Interviewer: A lone tryptophan sits at one end of this site on protein groucho from Myxobolidae, annotated as such by prediction and possibly just one domain.

The target sequence is: MITLFLGGLDATARCWDSRDGKQVHSFSFPTQVFSLCISPTSDYIVVGLENKTIELCYSKESGQRFGERHVFKVHDSCVLTVKISNSGKWLISSSKDNYTNCVRIPQGIPLFLTRENASILCTDISPDDKYIITGGGEKKATIYECVY

The starting minibinder, 69 residues long, is: PRYRYRIEDLDDPSYEYEGELDADSDREARRAVKREAARIAREEDRTRLLITLDRLDADITFRIFRIRQ

Folding the sequences together gives this model.
């Protein structure tokens, strides 16, 4: 049941079954993987890439959509963080271009794009999907409130 | 505390609305700007507003937006 993913500078995401420790498969990407997030239901992963894009990859081998990919070209520099909402319906990303981006997934429909004063190095989403906290090199906290 | 806010329309980059307010708490301040944004959305037929709310006595910024899901 529990699946582990590791993304790396070799431009791959590798998948292991934690129950037996065996590698199940791997996924190649065009460039280095800077960040990776597993969906709440483990159907897909999302990766933030050096080439300024975000890729959503259906990674559950038993799933109807296994291997299907969506590419989001929403940043002007490498993508530093990606996080998937607990609902699985949207993702938030940050980039060296100092933008924070939010899109509805898997379609990539824009929800917002905001400029930060500095690169965002870490992002977290509250368990109820109501708040997003971002932080980085600036000594200021930004709290996003998501209104549904 | 004293707050400064901006309301931007994500579909209209030329739109600018700014203000300041006093509130007894961050929650009260957020509630007040949400009320103002709702008024703007209704009266000016705007749907994708982004609120930025800065607390002037602290290094804290709030951003408030509606997720359409």

How do they meet?

Designer: The binder's fourth strand pairs backbone to backbone with the target's Ala141, Ile143, Glu145 and Val147, and binder Ile67 rests against that tryptophan, Trp90. The binder's helix sends Arg30 and Lys34 to form salt bridges with target Glu145. Structures and outcomes alike are computed here, not measured.

Interviewer: The first step swaps in Asp59Ala and Ile64Val. Does that strengthen the binder's hold?

Designer: No, predicted binding gets far weaker. Loop residue Asp59 lay against target Lys140, and strand residue Ile64 against Glu145. The variant cannot be placed reliably, so lost charge and lost bulk are only possible explanations.

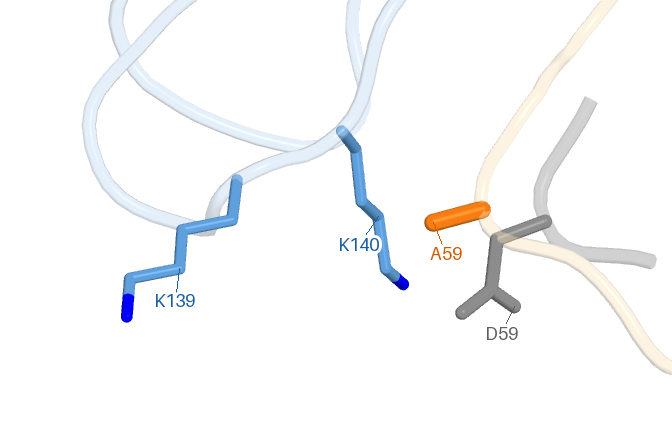
Asp59Ala near target Lys139 and Lys140, with the old side chain gray, the new one orange and target residues blue. Only one of the repeated predictions is pictured each time, with dashes for its possible hydrogen bonds; the description keeps to bonds found in a majority of the models.

Interviewer: Is the binder worse than the running best after Phe65Tyr?

Designer: Yes, it is predicted to bind worse. On the pairing strand, Phe65 touches target Phe112, Tyr144 and Cys146. Tyrosine keeps Phe112, adds packing and a backbone hydrogen bond at Leu111, and leaves the other two. Here that trade apparently doesn't pay.

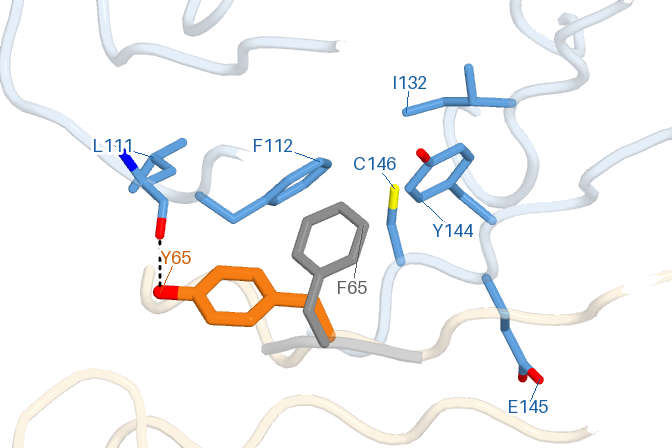
Phe65Tyr among target Leu111, Phe112, Tyr144 and Cys146.

Interviewer: How would you tag Arg48Ile with Arg66Trp: better, worse or tie?

Designer: Far worse, by prediction. Loop residue Arg48 hydrogen-bonded to the target's Leu111 backbone, and strand residue Arg66 to that of Tyr148. Both replacements remove a flexible, charged donor, but with no dependable model of the complex, neither can be singled out.

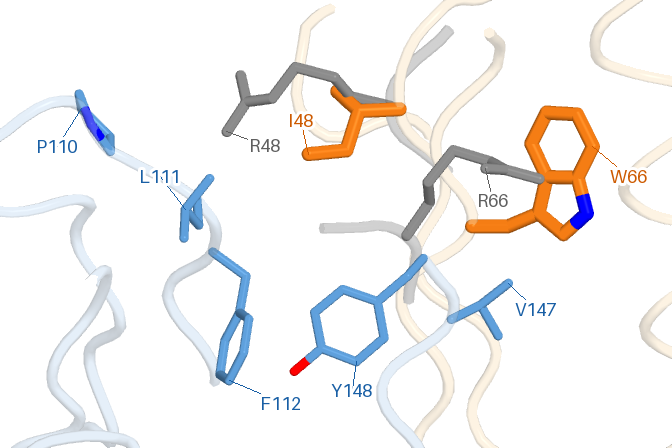
Arg48Ile and Arg66Trp, laid onto the earlier design's pose, near target Leu111, Val147 and Tyr148.

Interviewer: Where do Phe65Val and Gln69Asp belong: stronger, weaker or unchanged?

Designer: Stronger, as modelled, and both carry forward. Valine, well suited to strands, retains all of phenylalanine's partners, and binder Ile67 now reaches target Phe112, although Ile64 and Arg66 lose contacts. Terminal Asp69 only grazes target Lys89 and Arg104, where negative charge may be welcome. Either swap could be responsible.

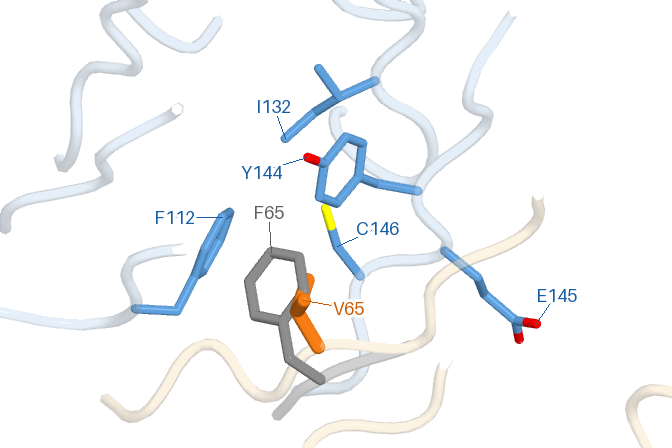
Phe65Val beside target Phe112, Tyr144 and Cys146.

Interviewer: Do Leu10Thr and Leu50Asn tighten the grip?

Designer: No, it is expected to weaken. Loop residue Leu10 covered target Phe112, and Leu50, on the third strand, met Thr114. Threonine merely brushes Leu111, asparagine finds no lasting partner, and binder Arg63 loses its salt bridge to Glu116. Reduced hydrophobic cover is a plausible cause.

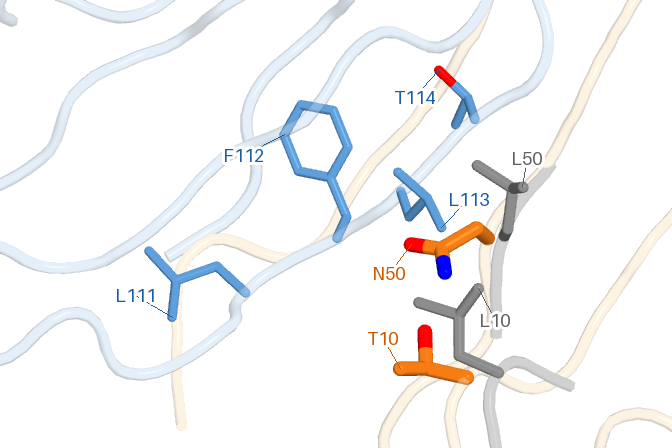
Leu10Thr and Leu50Asn facing target Leu111, Phe112 and Thr114.

Interviewer: Does Ile60Tyr leave us with a worse binder?

Designer: No, it is predicted to bind better and becomes the running best. Both residues lie against target Ile143, early in the pairing strand, and the flat ring may cover it better. The contacts don't establish that, especially as binder Asp54, Asp59 and Thr61 all let go of target Lys140.

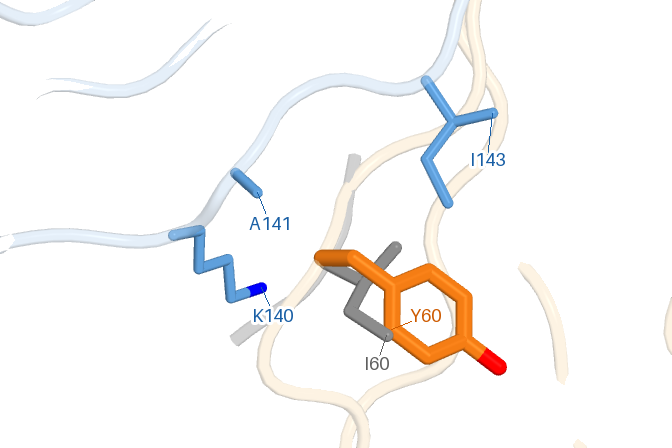
Ile60Tyr near target Lys140, Ala141 and Ile143.

Interviewer: What tag goes on Phe62Asp with Arg63Tyr?

Designer: Far worse, computationally, with no convincing placement. Phe62 sat against target Ile143, an unfriendly neighbour for a carboxylate. Arg63 hydrogen-bonded to target Thr114, Tyr144 and the Arg115 backbone, a network tyrosine probably cannot reproduce. Both mid-strand swaps are suspects.

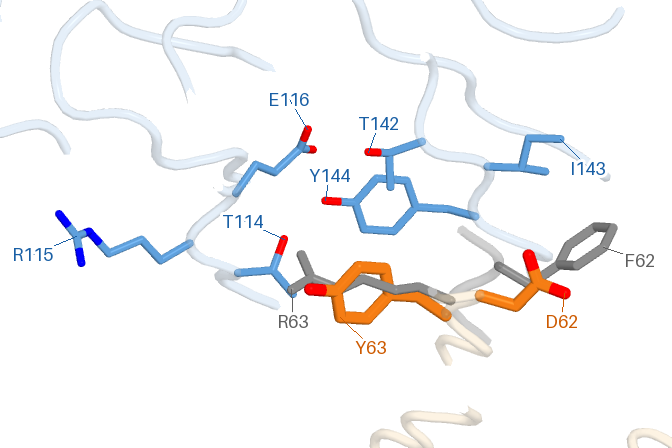
Phe62Asp and Arg63Tyr near target Thr114, Arg115, Ile143 and Tyr144.

Interviewer: And which bin takes Arg63Leu with Ile64Phe?

Designer: Much weaker in the predictions, again without a trustworthy complex. Leucine's side chain can make none of Arg63's hydrogen bonds. Ile64 only skimmed target Glu145 and Val147, and a ring might fit awkwardly there.

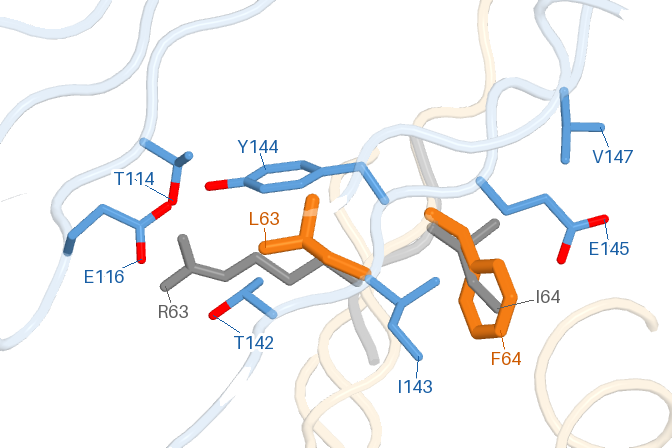
Arg63Leu and Ile64Phe near target Thr114, Tyr144, Glu145 and Val147.

Interviewer: Do Thr61Val and Arg63Gln strengthen binding?

Designer: No, modelled binding weakens. Val61 preserves the backbone pairing with target Ala141 and Ile143. Gln63 still lies against Thr142 and Tyr144 but drops arginine's side-chain hydrogen bonds. That loss may matter, even though binder Asp54 regains target Lys140 and Tyr60 reaches Ala141.

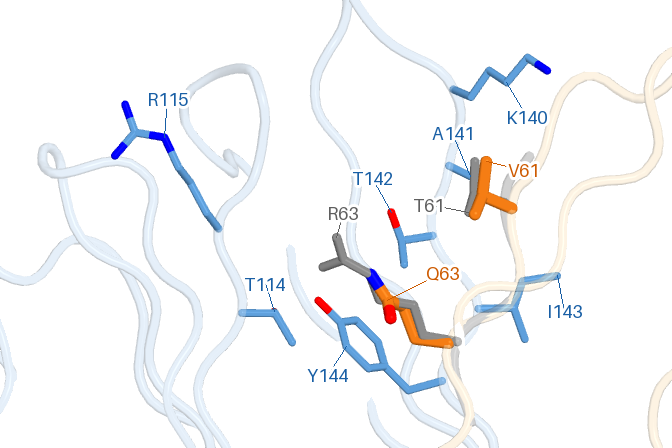
Thr61Val and Arg63Gln near target Thr114, Ala141, Thr142 and Tyr144.

Interviewer: Is the design worse off with Arg63Lys and Val65Tyr?

Designer: No, it is predicted to bind better, and both are kept. Lysine retains only the Thr114 side-chain hydrogen bond, while packing along target Thr114, Thr142 and Tyr144. Tyr65 again trades Tyr144 and Cys146 for Leu111. Binder Ile64 and Arg66 recover their packing, and Ile67 leaves Phe112. Tyrosine lost to phenylalanine earlier, so either its surroundings matter or lysine supplies the gain.

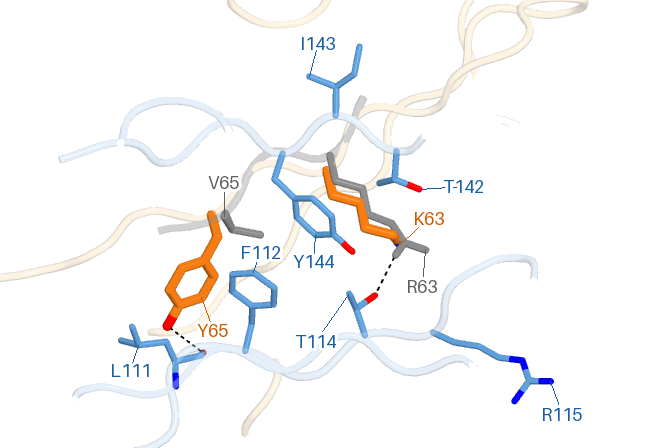
Arg63Lys and Val65Tyr near target Leu111, Phe112, Thr114 and Tyr144.

Interviewer: Better, worse or tie for Leu50Tyr with Tyr60Arg?

Designer: Predicted far worse. Position 50 loses target Thr114, and Arg60 abandons Ile143 to hover by Ala141 and Lys140, a like charge. Binder Tyr65 and Ile67 find new contacts, but hydrogen bonds to the Leu111 and Ala141 backbones vanish, suggesting poorer anchoring.

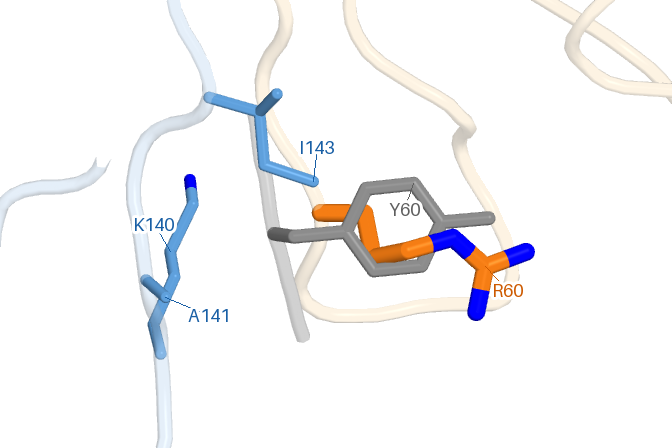
Tyr60Arg near target Lys140, Ala141 and Ile143.

Interviewer: How do you sort Tyr60Trp with Ile64Leu?

Designer: As a much weaker binder in the model, and it shifts on the target. Trp60 leaves target Ile143, and Leu64 moves from Glu145 to Val147. Binder Arg30 loses its salt bridge, Phe62 loses Ile143, and Lys63 stops packing against Thr114. The larger ring or the altered branching may unseat the strand.

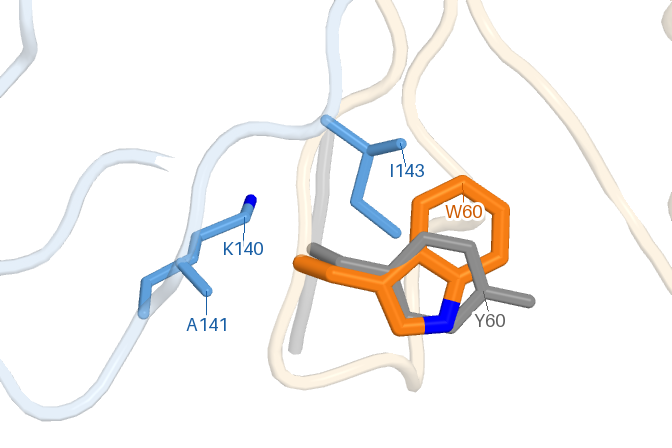
Tyr60Trp near target Lys140, Ala141 and Ile143.

Interviewer: Is the hold any stronger with Leu10Tyr and Ile64Met?

Designer: No, it is computed to be far weaker. Tyr10 keeps target Phe112 and adds Pro110, while Met64 still meets Glu145. Binder Arg48 switches its hydrogen bond from Leu111 to Pro110, and Tyr65 leaves Leu111 for Cys146. That rearrangement may hurt, but it hardly explains so large a drop.

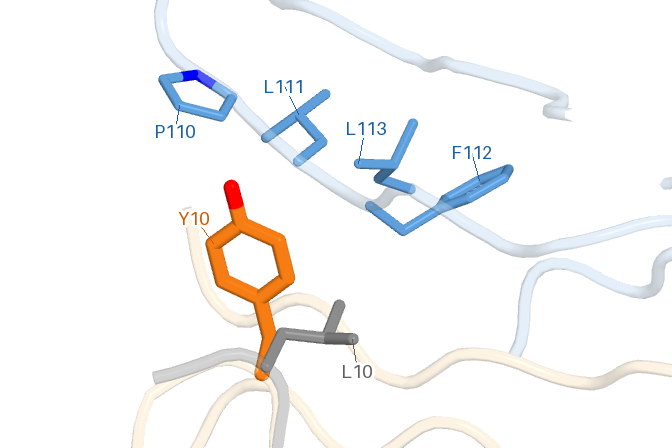
Leu10Tyr near target Pro110, Leu111 and Phe112.

Interviewer: Is Arg48Phe with Arg66Trp worse than the running best?

Designer: Yes, far worse by prediction, and its position is uncertain. The arginines that bonded to the target's Leu111 and Tyr148 backbones are gone again. Both such variants contain Trp66, so it alone could account for them.

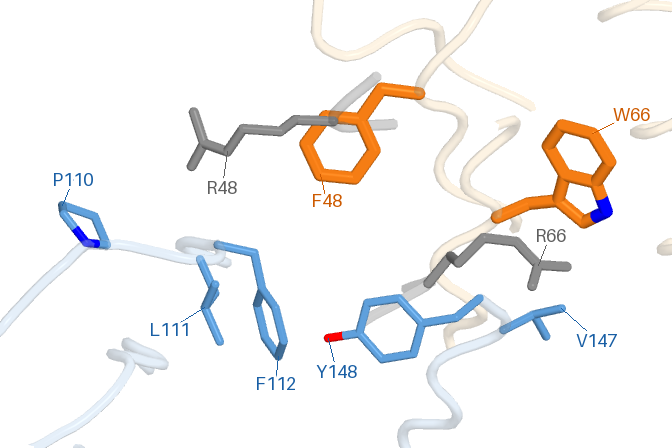
Arg48Phe and Arg66Trp near target Leu111, Val147 and Tyr148.

Interviewer: Your tag for Arg48Met with Asp59Tyr?

Designer: Worse, in the model. Methionine forfeits the hydrogen bond to target Leu111 and only skims it and Pro110. Tyr59 keeps the backbone bond to Ala141. This hints that Arg48 matters, though losing aspartate's charge could contribute.

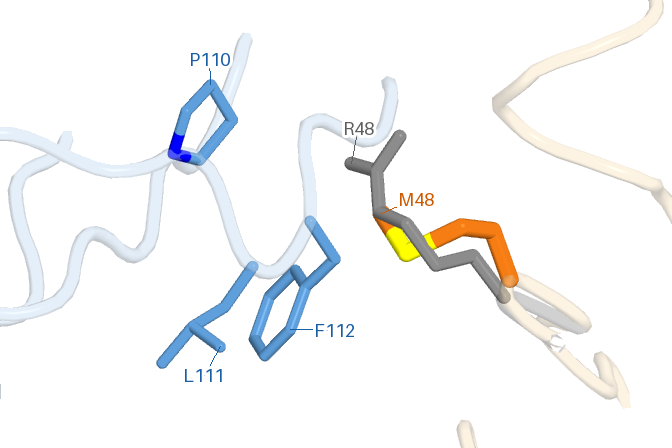
Arg48Met near target Pro110, Leu111 and Phe112.

Interviewer: Stronger, weaker or unchanged for Leu10Ile with Lys34Glu?

Designer: Predicted much weaker, with no reliable arrangement. Lys34 formed a salt bridge with target Glu145, so glutamate would put two negative charges together. That seems the likelier cause, but isoleucine could also fit Phe112 less well than leucine.

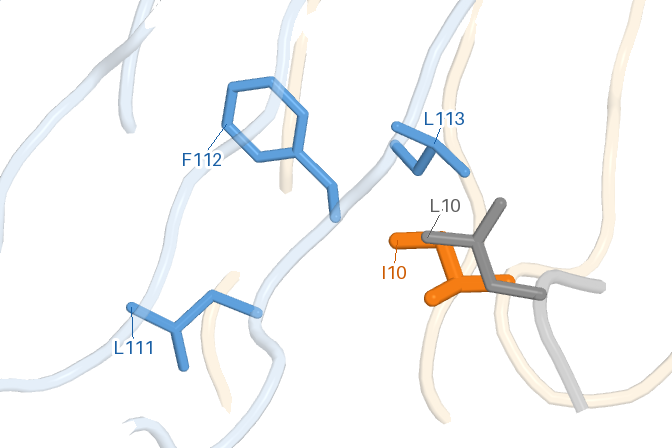
Leu10Ile near target Leu111, Phe112 and Leu113.

Interviewer: Do Lys63Val and Arg66Met improve the hold?

Designer: No, predicted binding falls sharply and the binder has no clear placement. Valine lacks the reach and amine that Lys63 offers target Thr114. Methionine could mimic Arg66's packing on Val147, but not its hydrogen bond to Tyr148.

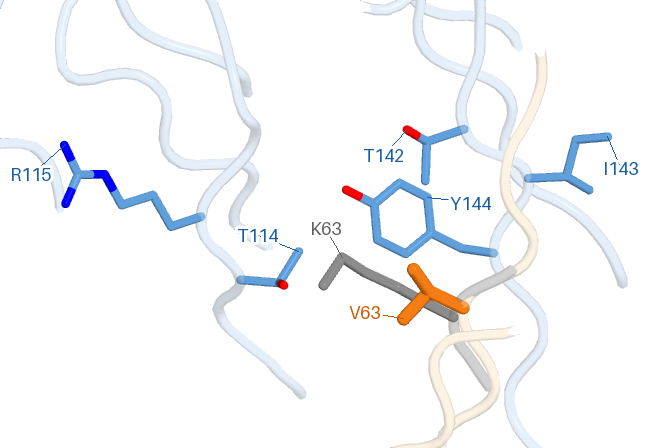
Lys63Val near target Thr114, Thr142 and Tyr144.

Interviewer: Which design comes out on top?

Designer: The one carrying Ile60Tyr, Arg63Lys, Phe65Tyr and Gln69Asp. It is predicted to bind far better than the start, with a confidently modelled interface.

Its sequence is: PRYRYRIEDLDDPSYEYEGELDADSDREARRAVKREAARIAREEDRTRLLITLDRLDADYTFKIYRIRD

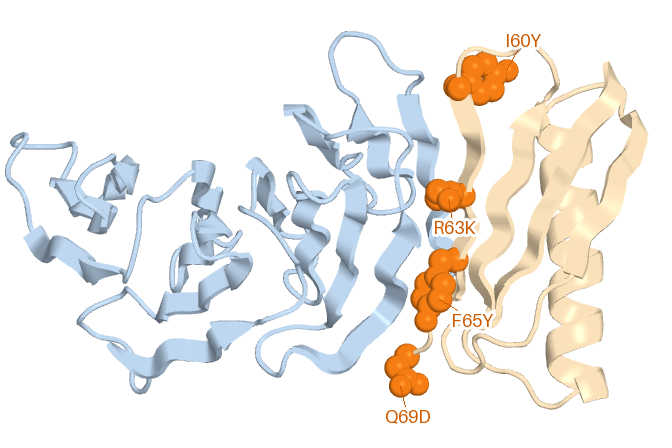
The whole final complex, target pale blue and binder pale orange, with side chains that differ from the start as orange spheres.

Interviewer: So what does this target want?

Designer: The predictions favor a strand spanning binder positions 59 to 67, paired with target Ala141 through Val147. Along it they favor Tyr60 and Phe62 over target Ile143, a long positive side chain at 63 reaching Thr114, isoleucine at 64, and Ile67 against Trp90. Position 65 wants something that packs on target Phe112, with tyrosine's merit apparently depending on context.

Around the strand, they favor leucines at 10 and 50, arginines at 48 and 66 to bond with the target's backbone, and positive charges at 30 and 34 facing target Glu145. They disfavor variants that strip out those donors, put acids at 34 or 62, or place arginine or tryptophan at 60. Most swaps come in pairs, so these preferences are largely inferences.